Substitutions in a minibinder against a Prochlorococcus NAD(P)-binding domain-containing protein

The starting design was a 93-residue minibinder that laid three helices against an NAD(P)-binding domain-containing protein from Prochlorococcus. All structures and binding outcomes here were predicted by computation, and none came from an experiment.

Target sequence: MKIAITGASGKTGYRITEEAVKKGIKVKQIVRKNSKIPKNLKNTETFRISLDNKVALDKALENVDALIIATGARASLDLTGPAKVDALGVYRQLQSCKRVGIKRVILVSSLCTGKFFHPLNLFGLILIWKKIGENFLKNQNFDWTIIRPGGLKEIEKIKDENIDYSKEDTQFKGSIPRRLVAKCCIDSLSNKQSFNKTIEVTSSSENKKVSFKKAMQNI

Starting design: GLSPEEDEALRKEASREFARSVSDEAVMAIAKLLEDIAEELAKEDSDAANAVLEVAREVAEFFFYDPEIEIEDEGGEVTITITLRPREGRRRR

This is the structural model for those sequences.
Amino acid sequence: MKIAITGASGKTGYRITEEAVKKGIKVKQIVRKNSKIPKNLKNTETFRISLDNKVALDKALENVDALIIATGARASLDLTGPAKVDALGVYRQLQSCKRVGIKRVILVSSLCTGKFFHPLNLFGLILIWKKIGENFLKNQNFDWTIIRPGGLKEIEKIKDENIDYSKEDTQFKGSIPRRLVAKCCIDSLSNKQSFNKTIEVTSSSENKKVSFKKAMQNI
Amino acid sequence: GLSPEEDEALRKEASREFARSVSDEAVMAIAKLLEDIAEELAKEDSDAANAVLEVAREVAEFFFYDPEIEIEDEGGEVTITITLRPREGRRRR
């Protein structure tokens, strides 16, 4: 199995790459030209391109079984500038998938995307753009999965972090280590019960331990 | 302490009060931006335009407006108009 990861040099993206490589999955890292690649991933195939370069993106996505979109959205008060460009980045990736024949797409989004202006949500403008990106994916004929993590944590010690997997618009607070988000992305790749589902994830030491496979039976 | 259900109900009420406090002008500016994006996309990809318009409806409804979306396609020239009508409850009392 060979996958592509956009945003692969980001804090969540590089962890997704690491988890894929650990499982023997071949990875194309798709990053911006000036991105730093972790030392342990320097031998993994890398494409340094802009997402608005249609030809380069198509070439990067050739012969790939799945795409994981881990590109972030920037918070911006300028609704006509950088935020619009970032939201259309998801659209451009999906158009490339259609041209090269990729059917399996996993999108990393965030909690509260369906509740734009929750009072405790400091990222209301970002949620509009993330929801647009989700809708671009849902409104097309993909085998898609949308993972909506809670507040992202940098911790790597995850043995006591049990994931709460839930349906769309059922979690409105909580956090999760980026490492666990990465594991969810990789677990979903070939799990057909996760196809065409929006999965909300947070973690806590107080949650019951549940495997991804088991959780998908109840979502 | 509050149960999870009670805590969520208070958050929802606060969210609705916030939505009523945002000016009509600000909501219309957001709707106009989404209209312009959808119009640009509709020239080549109606499914992408609809993806944006679905968000525009959700945003309008969150702010207590009933959106009316008109799409005119005249030989590939697509015009999209979002009209926002205040829903009962947009103004307090």

Binder helix 1 lay along the target loop containing Phe117, His118 and Pro119. Helix 2 crossed target Lys84, Leu88 and Trp129, and helix 3 ran from target Tyr91 and Phe136, past Ile132, to Phe116 and Phe117. Each candidate was made from the best design so far and compared with it.

The model indicated that I37T greatly strengthened the interface. In binder helix 2, Ile37 had packed against target Lys84 and Trp129. Threonine kept the tryptophan contact and hydrogen-bonded to Lys84, while binder Leu34 and Val52 gained contacts with target Ile128 and Ile132, respectively. The smaller side chain may have let the helices settle closer. I37T was carried forward.

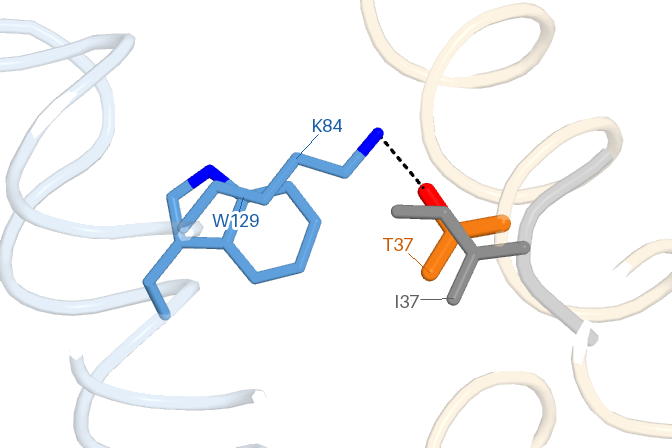
I37T beside target Lys84 and Trp129, with the old side chain in gray, the new one in orange and target residues in blue. Only one of the repeated predictions is pictured each time, with dashes for its possible hydrogen bonds; only those that persist from model to model count as bonds in the text.

For R11Y with F62L, the predicted effect on binding was strongly unfavorable. In helix 1, Arg11 had rested on target Phe172, whereas tyrosine lay against Lys115, Phe117 and His118 and hydrogen-bonded to that loop's backbone. In helix 3, Leu62 retained the contact with target Phe117 and added Phe116. These added contacts did not explain the decline. Losing an aromatic partner for Phe117 may have mattered, but the substitutions were not separated.

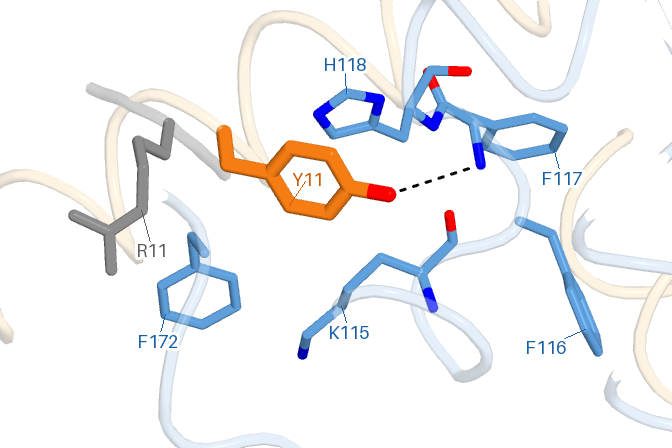
R11Y with target Lys115, Phe116, Phe117, His118 and Phe172.

With V55I in place, the candidate was predicted to underperform the best design so far. Val55, midway along helix 3, had touched target Phe116, Lys131 and Ile132. Isoleucine exchanged Phe116 for Asn135, and the backbone of binder Ala51 lost its hydrogen bond to that asparagine. Even one extra carbon seemed to disturb a close fit.

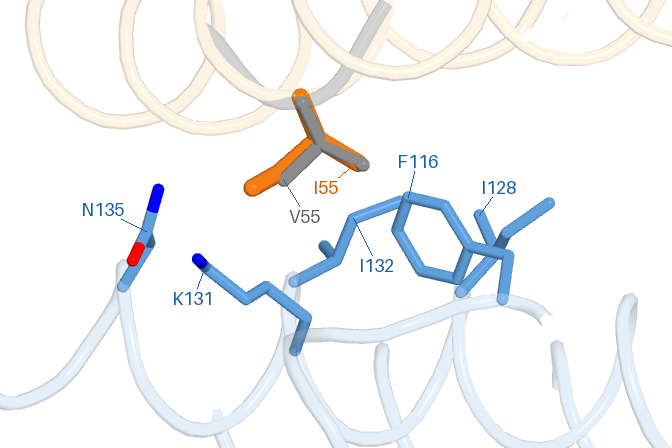
V55I with target Phe116, Ile128, Lys131, Ile132 and Asn135.

Introduced together into helix 3, A48M and E58D were a setback for computed binding. Met48 kept alanine's contacts with target Tyr91 and Phe136, and Asp58, like the glutamate, touched target Phe116. Elsewhere, binder Leu41 lost target Tyr91 and binder Phe63 lost target Phe117, suggesting a shift that either substitution could have caused.

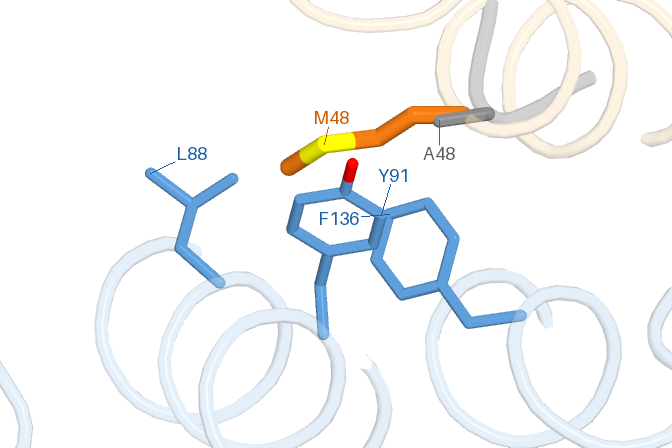
A48M with target Leu88, Tyr91 and Phe136.

Carrying F63I, the binder was expected to attach much less firmly. Both side chains touched target Phe117 from the end of helix 3, so the partner had not changed. A flat aromatic ring may fit against that phenylalanine in a way that branched isoleucine cannot.

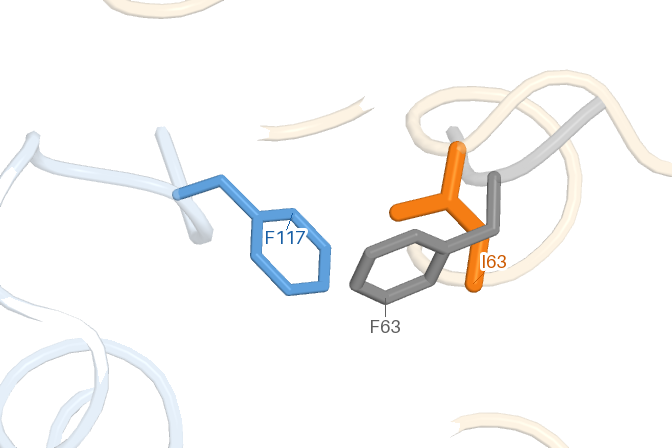
F63I with target Phe117.

With A48Y, the candidate ranked below the best design so far in predicted binding. Tyrosine retained target Tyr91 and Phe136, reached Gln95 and Gln140, and hydrogen-bonded to Gln95. Binder Asp45 left target Tyr91 for a salt bridge with Lys98, binder Glu44 took over the hydrogen bond to Tyr91, and binder Phe18 lost target Phe117. The large ring apparently made its new contacts at the expense of the existing arrangement.

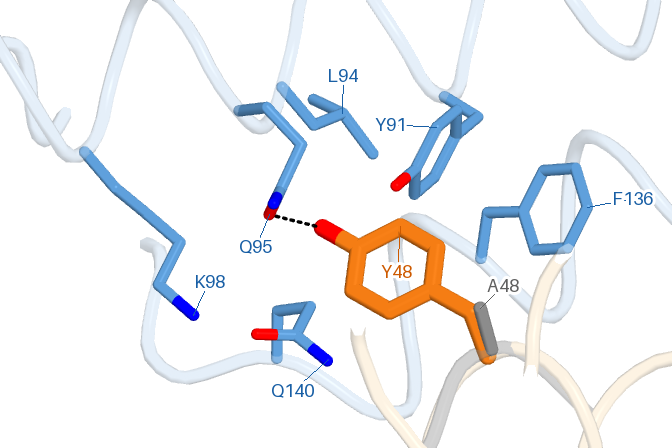
A48Y with target Tyr91, Gln95, Lys98, Phe136 and Gln140.

According to the model, L41F with D47E weakened the interface. Leu41 in helix 2 had sat among target Leu88, Tyr91 and Phe136, and phenylalanine traded Tyr91 for Lys84. Binder position 47 only grazed the target with either acid. In helix 3, Ala48 and Val52 both lost target Phe136, so the ring may have crowded this hydrophobic patch, although its effect was not isolated.

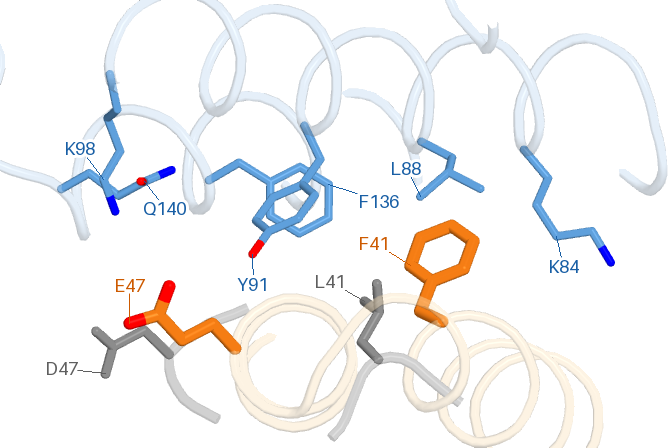
L41F and D47E with target Lys84, Leu88, Tyr91, Lys98, Phe136 and Gln140.

For V55I combined with E58N, the computed verdict was strongly unfavorable. Binder Val55 and Glu58 had both leaned on target Phe116, but the candidate could not be placed reliably, leaving its contacts unknown. The drop exceeded that for V55I alone, suggesting a further cost from the shorter, uncharged asparagine.

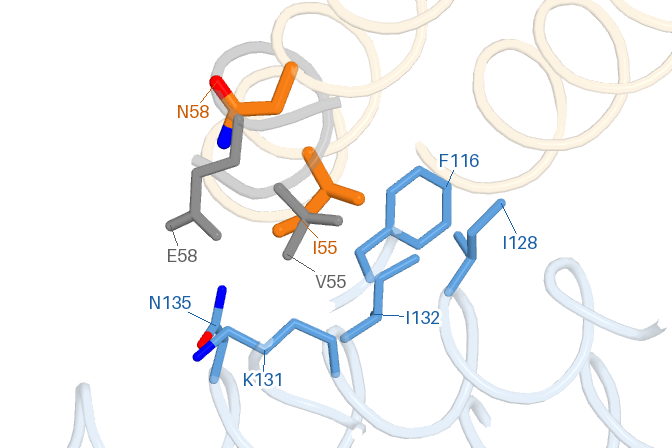
V55I and E58N with target Phe116, Ile128, Lys131, Ile132 and Asn135.

With V52W and V59L in place, the binder fell far short of the best design so far in the predictions. Val52 had fitted against target Ile132 and Phe136, and Val59 against target Phe116 and Ile128. No dependable binding arrangement emerged. Both substitutions enlarged the contact face of helix 3, which plausibly had no room for them.

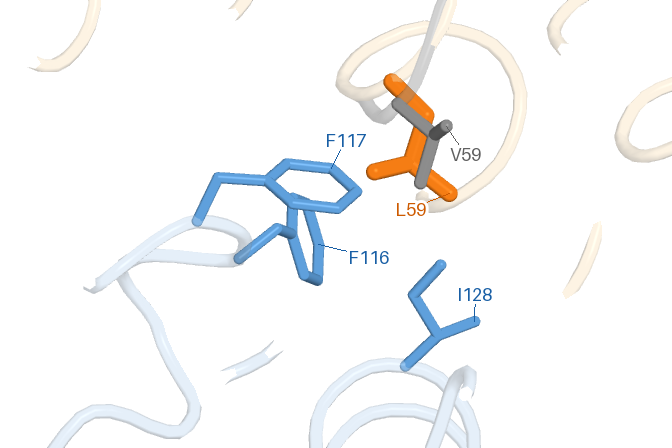
V59L with target Phe116, Phe117 and Ile128, shown with the variant laid onto the earlier design's pose.

Introduced into helix 1, F18M was roughly neutral for predicted binding. Methionine touched target His118 in place of Phe117, while binder Phe62 gained target Phe116 and binder Phe63 lost Phe117. A flexible hydrophobic side chain appeared adequate here, but the substitution was not kept.

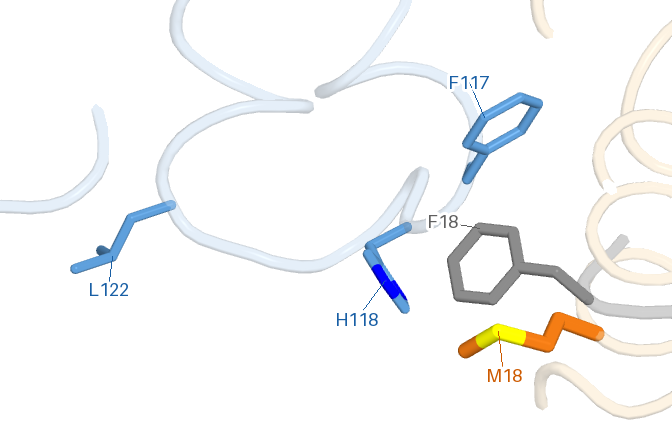
F18M with target Phe117, His118 and Leu122.

Carrying L34G and L41V, the candidate was expected to hold the target far more loosely. In helix 2, Leu34 had covered target Ile128 and Trp129, and Leu41 had met Leu88, Tyr91 and Phe136. The new complex was too uncertain to assign contacts. Both substitutions removed hydrophobic surface, and glycine also tends to destabilize helices, so either could have contributed.

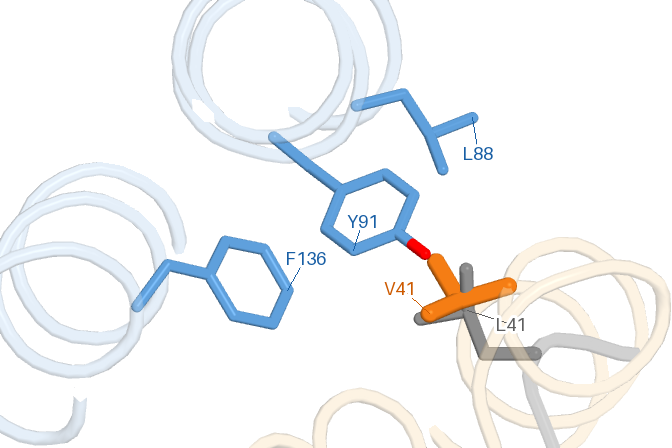
L41V with target Leu88, Tyr91 and Phe136.

With A48L, modelled binding ranked far below that of the best design so far. Alanine had tucked against target Tyr91 and Phe136, whereas the leucine variant found no convincing position on the target. Together with the methionine and tyrosine candidates, this suggested that binder position 48 had little space to spare.

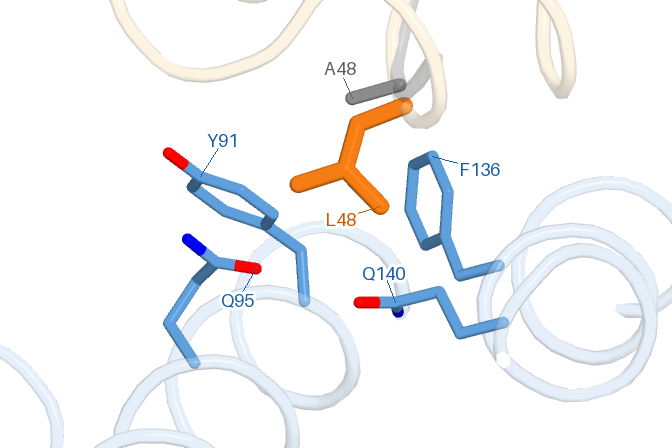
A48L with target Tyr91, Gln95, Phe136 and Gln140.

The model indicated that F18L with V59L weakened the interface. Binder Leu18 still touched target Phe117, but Leu59 kept only Phe116 of valine's two target partners, giving up Ile128. Binder Leu34 also lost target Ile128, while binder Phe62 gained target Phe116. The longer side chain at position 59 may have loosened the packing around Ile128, though a cost from F18L could not be excluded.

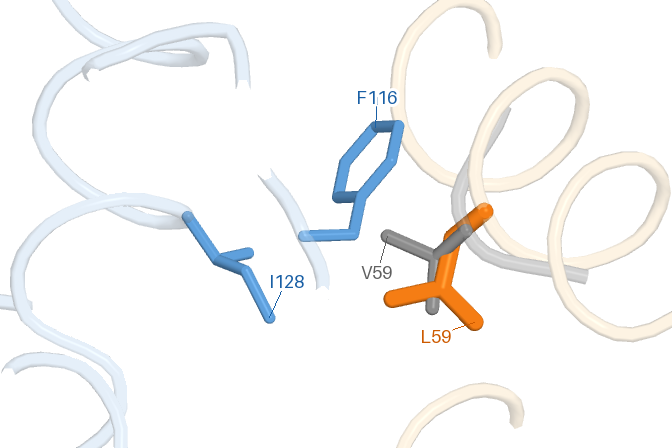
V59L with target Phe116 and Ile128.

For K12E with A51Y, the predicted effect on binding was favorable. Position 12 in helix 1 made no consistent target contact with either side chain. In helix 3, Ala51 had touched target Asn135 and Phe136, with a backbone hydrogen bond to Asn135; tyrosine instead lay against Ile132 and Asn135. Binder Glu40 gained a salt bridge to target Arg92, while binder Glu54 lost hydrogen bonds to target Asn135 and Asn139. Greater coverage of the target helix may have helped, although the charge reversal could also have contributed. Both substitutions were carried forward.

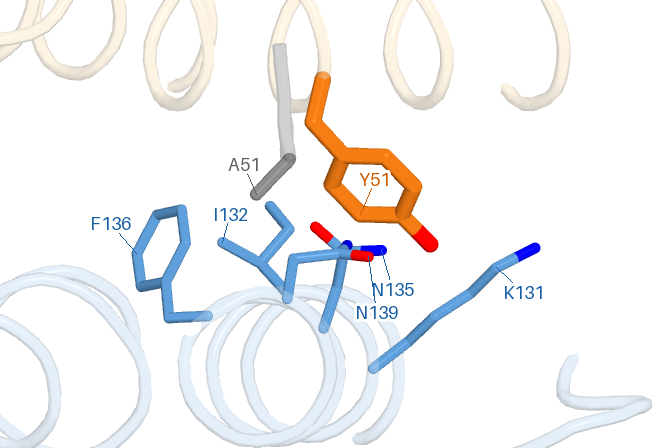
A51Y with target Lys131, Ile132, Asn135, Phe136 and Asn139.

With T37V in place, the candidate roughly matched the best design so far in computed binding. Valine, like the similarly shaped threonine, rested on target Leu88 and Trp129. This suggested that the earlier gain from I37T owed more to size than to the hydroxyl group. Thr37 was retained.

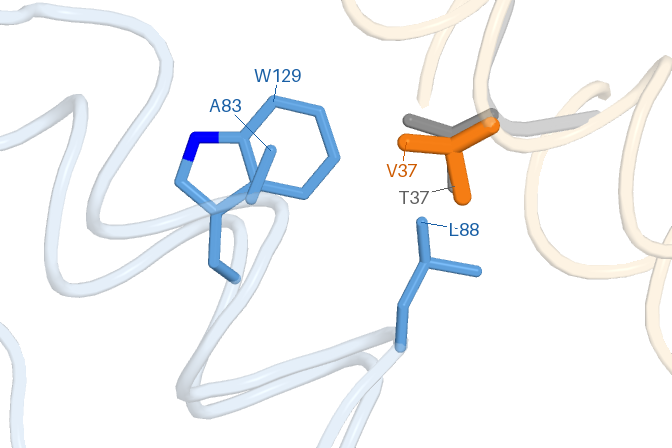
T37V with target Ala83, Leu88 and Trp129.

Introduced together, R11Y and Y51L improved predicted binding. In this background binder Arg11 had only brushed the target loop, whereas tyrosine settled among target Cys112, Lys115, Phe117, Pro119 and Phe172 and hydrogen-bonded to the Phe117 backbone. Binder Leu51 met target Phe136 and Asn139 in place of Ile132 and Asn135. Binder Asp7 and Glu8 reached target Phe172, and Asp7 formed a salt bridge with target Lys173, although binder Glu40 lost its bridge to target Arg92. The ring at position 11 plausibly anchored helix 1, pointing to F62L as the likelier cause of the earlier decline, but R11Y was never tested alone. R11Y and Y51L were both kept.

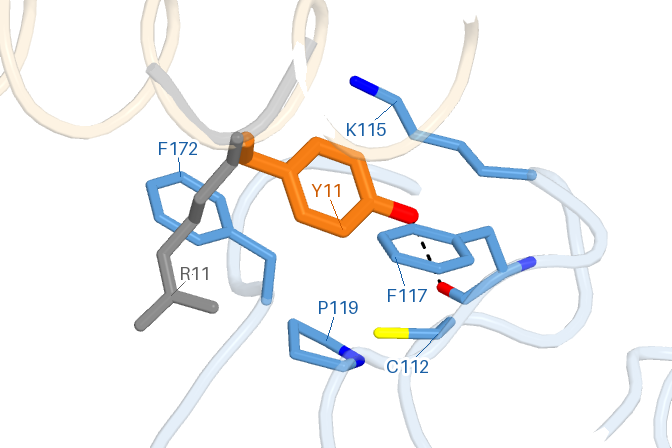
R11Y with target Cys112, Lys115, Phe117, Pro119 and Phe172, shown with the old binder laid onto the new pose.

That candidate was the best overall, differing from the start by R11Y, K12E, I37T and A51L. It ranked far above the starting design in predicted binding, and its confidently modelled interface included a salt bridge from binder Glu12 to target Lys115.

Final design: GLSPEEDEALYEEASREFARSVSDEAVMAIAKLLEDTAEELAKEDSDAANLVLEVAREVAEFFFYDPEIEIEDEGGEVTITITLRPREGRRRR

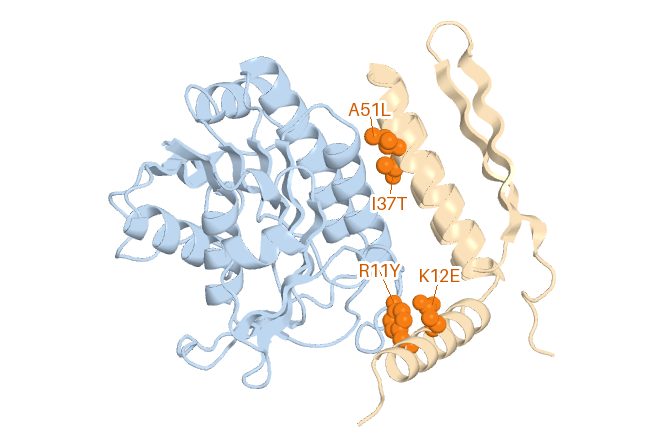
The whole final complex, with the target in pale blue, the binder in pale orange and side chains that differ from the start as orange spheres.

Against this target, the predictions favored a closely fitted hydrophobic face. On binder helix 2, that meant leucines at 34 and 41 and a compact threonine or valine at 37, beside target Trp129. On helix 3, it meant alanine at 48 and valines at 52, 55 and 59, with room for leucine or tyrosine at 51. Around the target's Phe117 loop, the predictions favored aromatic binder residues at 11, 62 and 63, phenylalanine or methionine at 18, and glutamates at 12 and 58. They disfavored enlarging positions 48, 52, 55 or 59, resizing the two helix 2 leucines, shortening Glu58, and replacing the rings at 62 or 63 with branched side chains. Only positions 18, 37, 48, 55 and 63 were varied alone, so the other preferences were inferred from paired substitutions.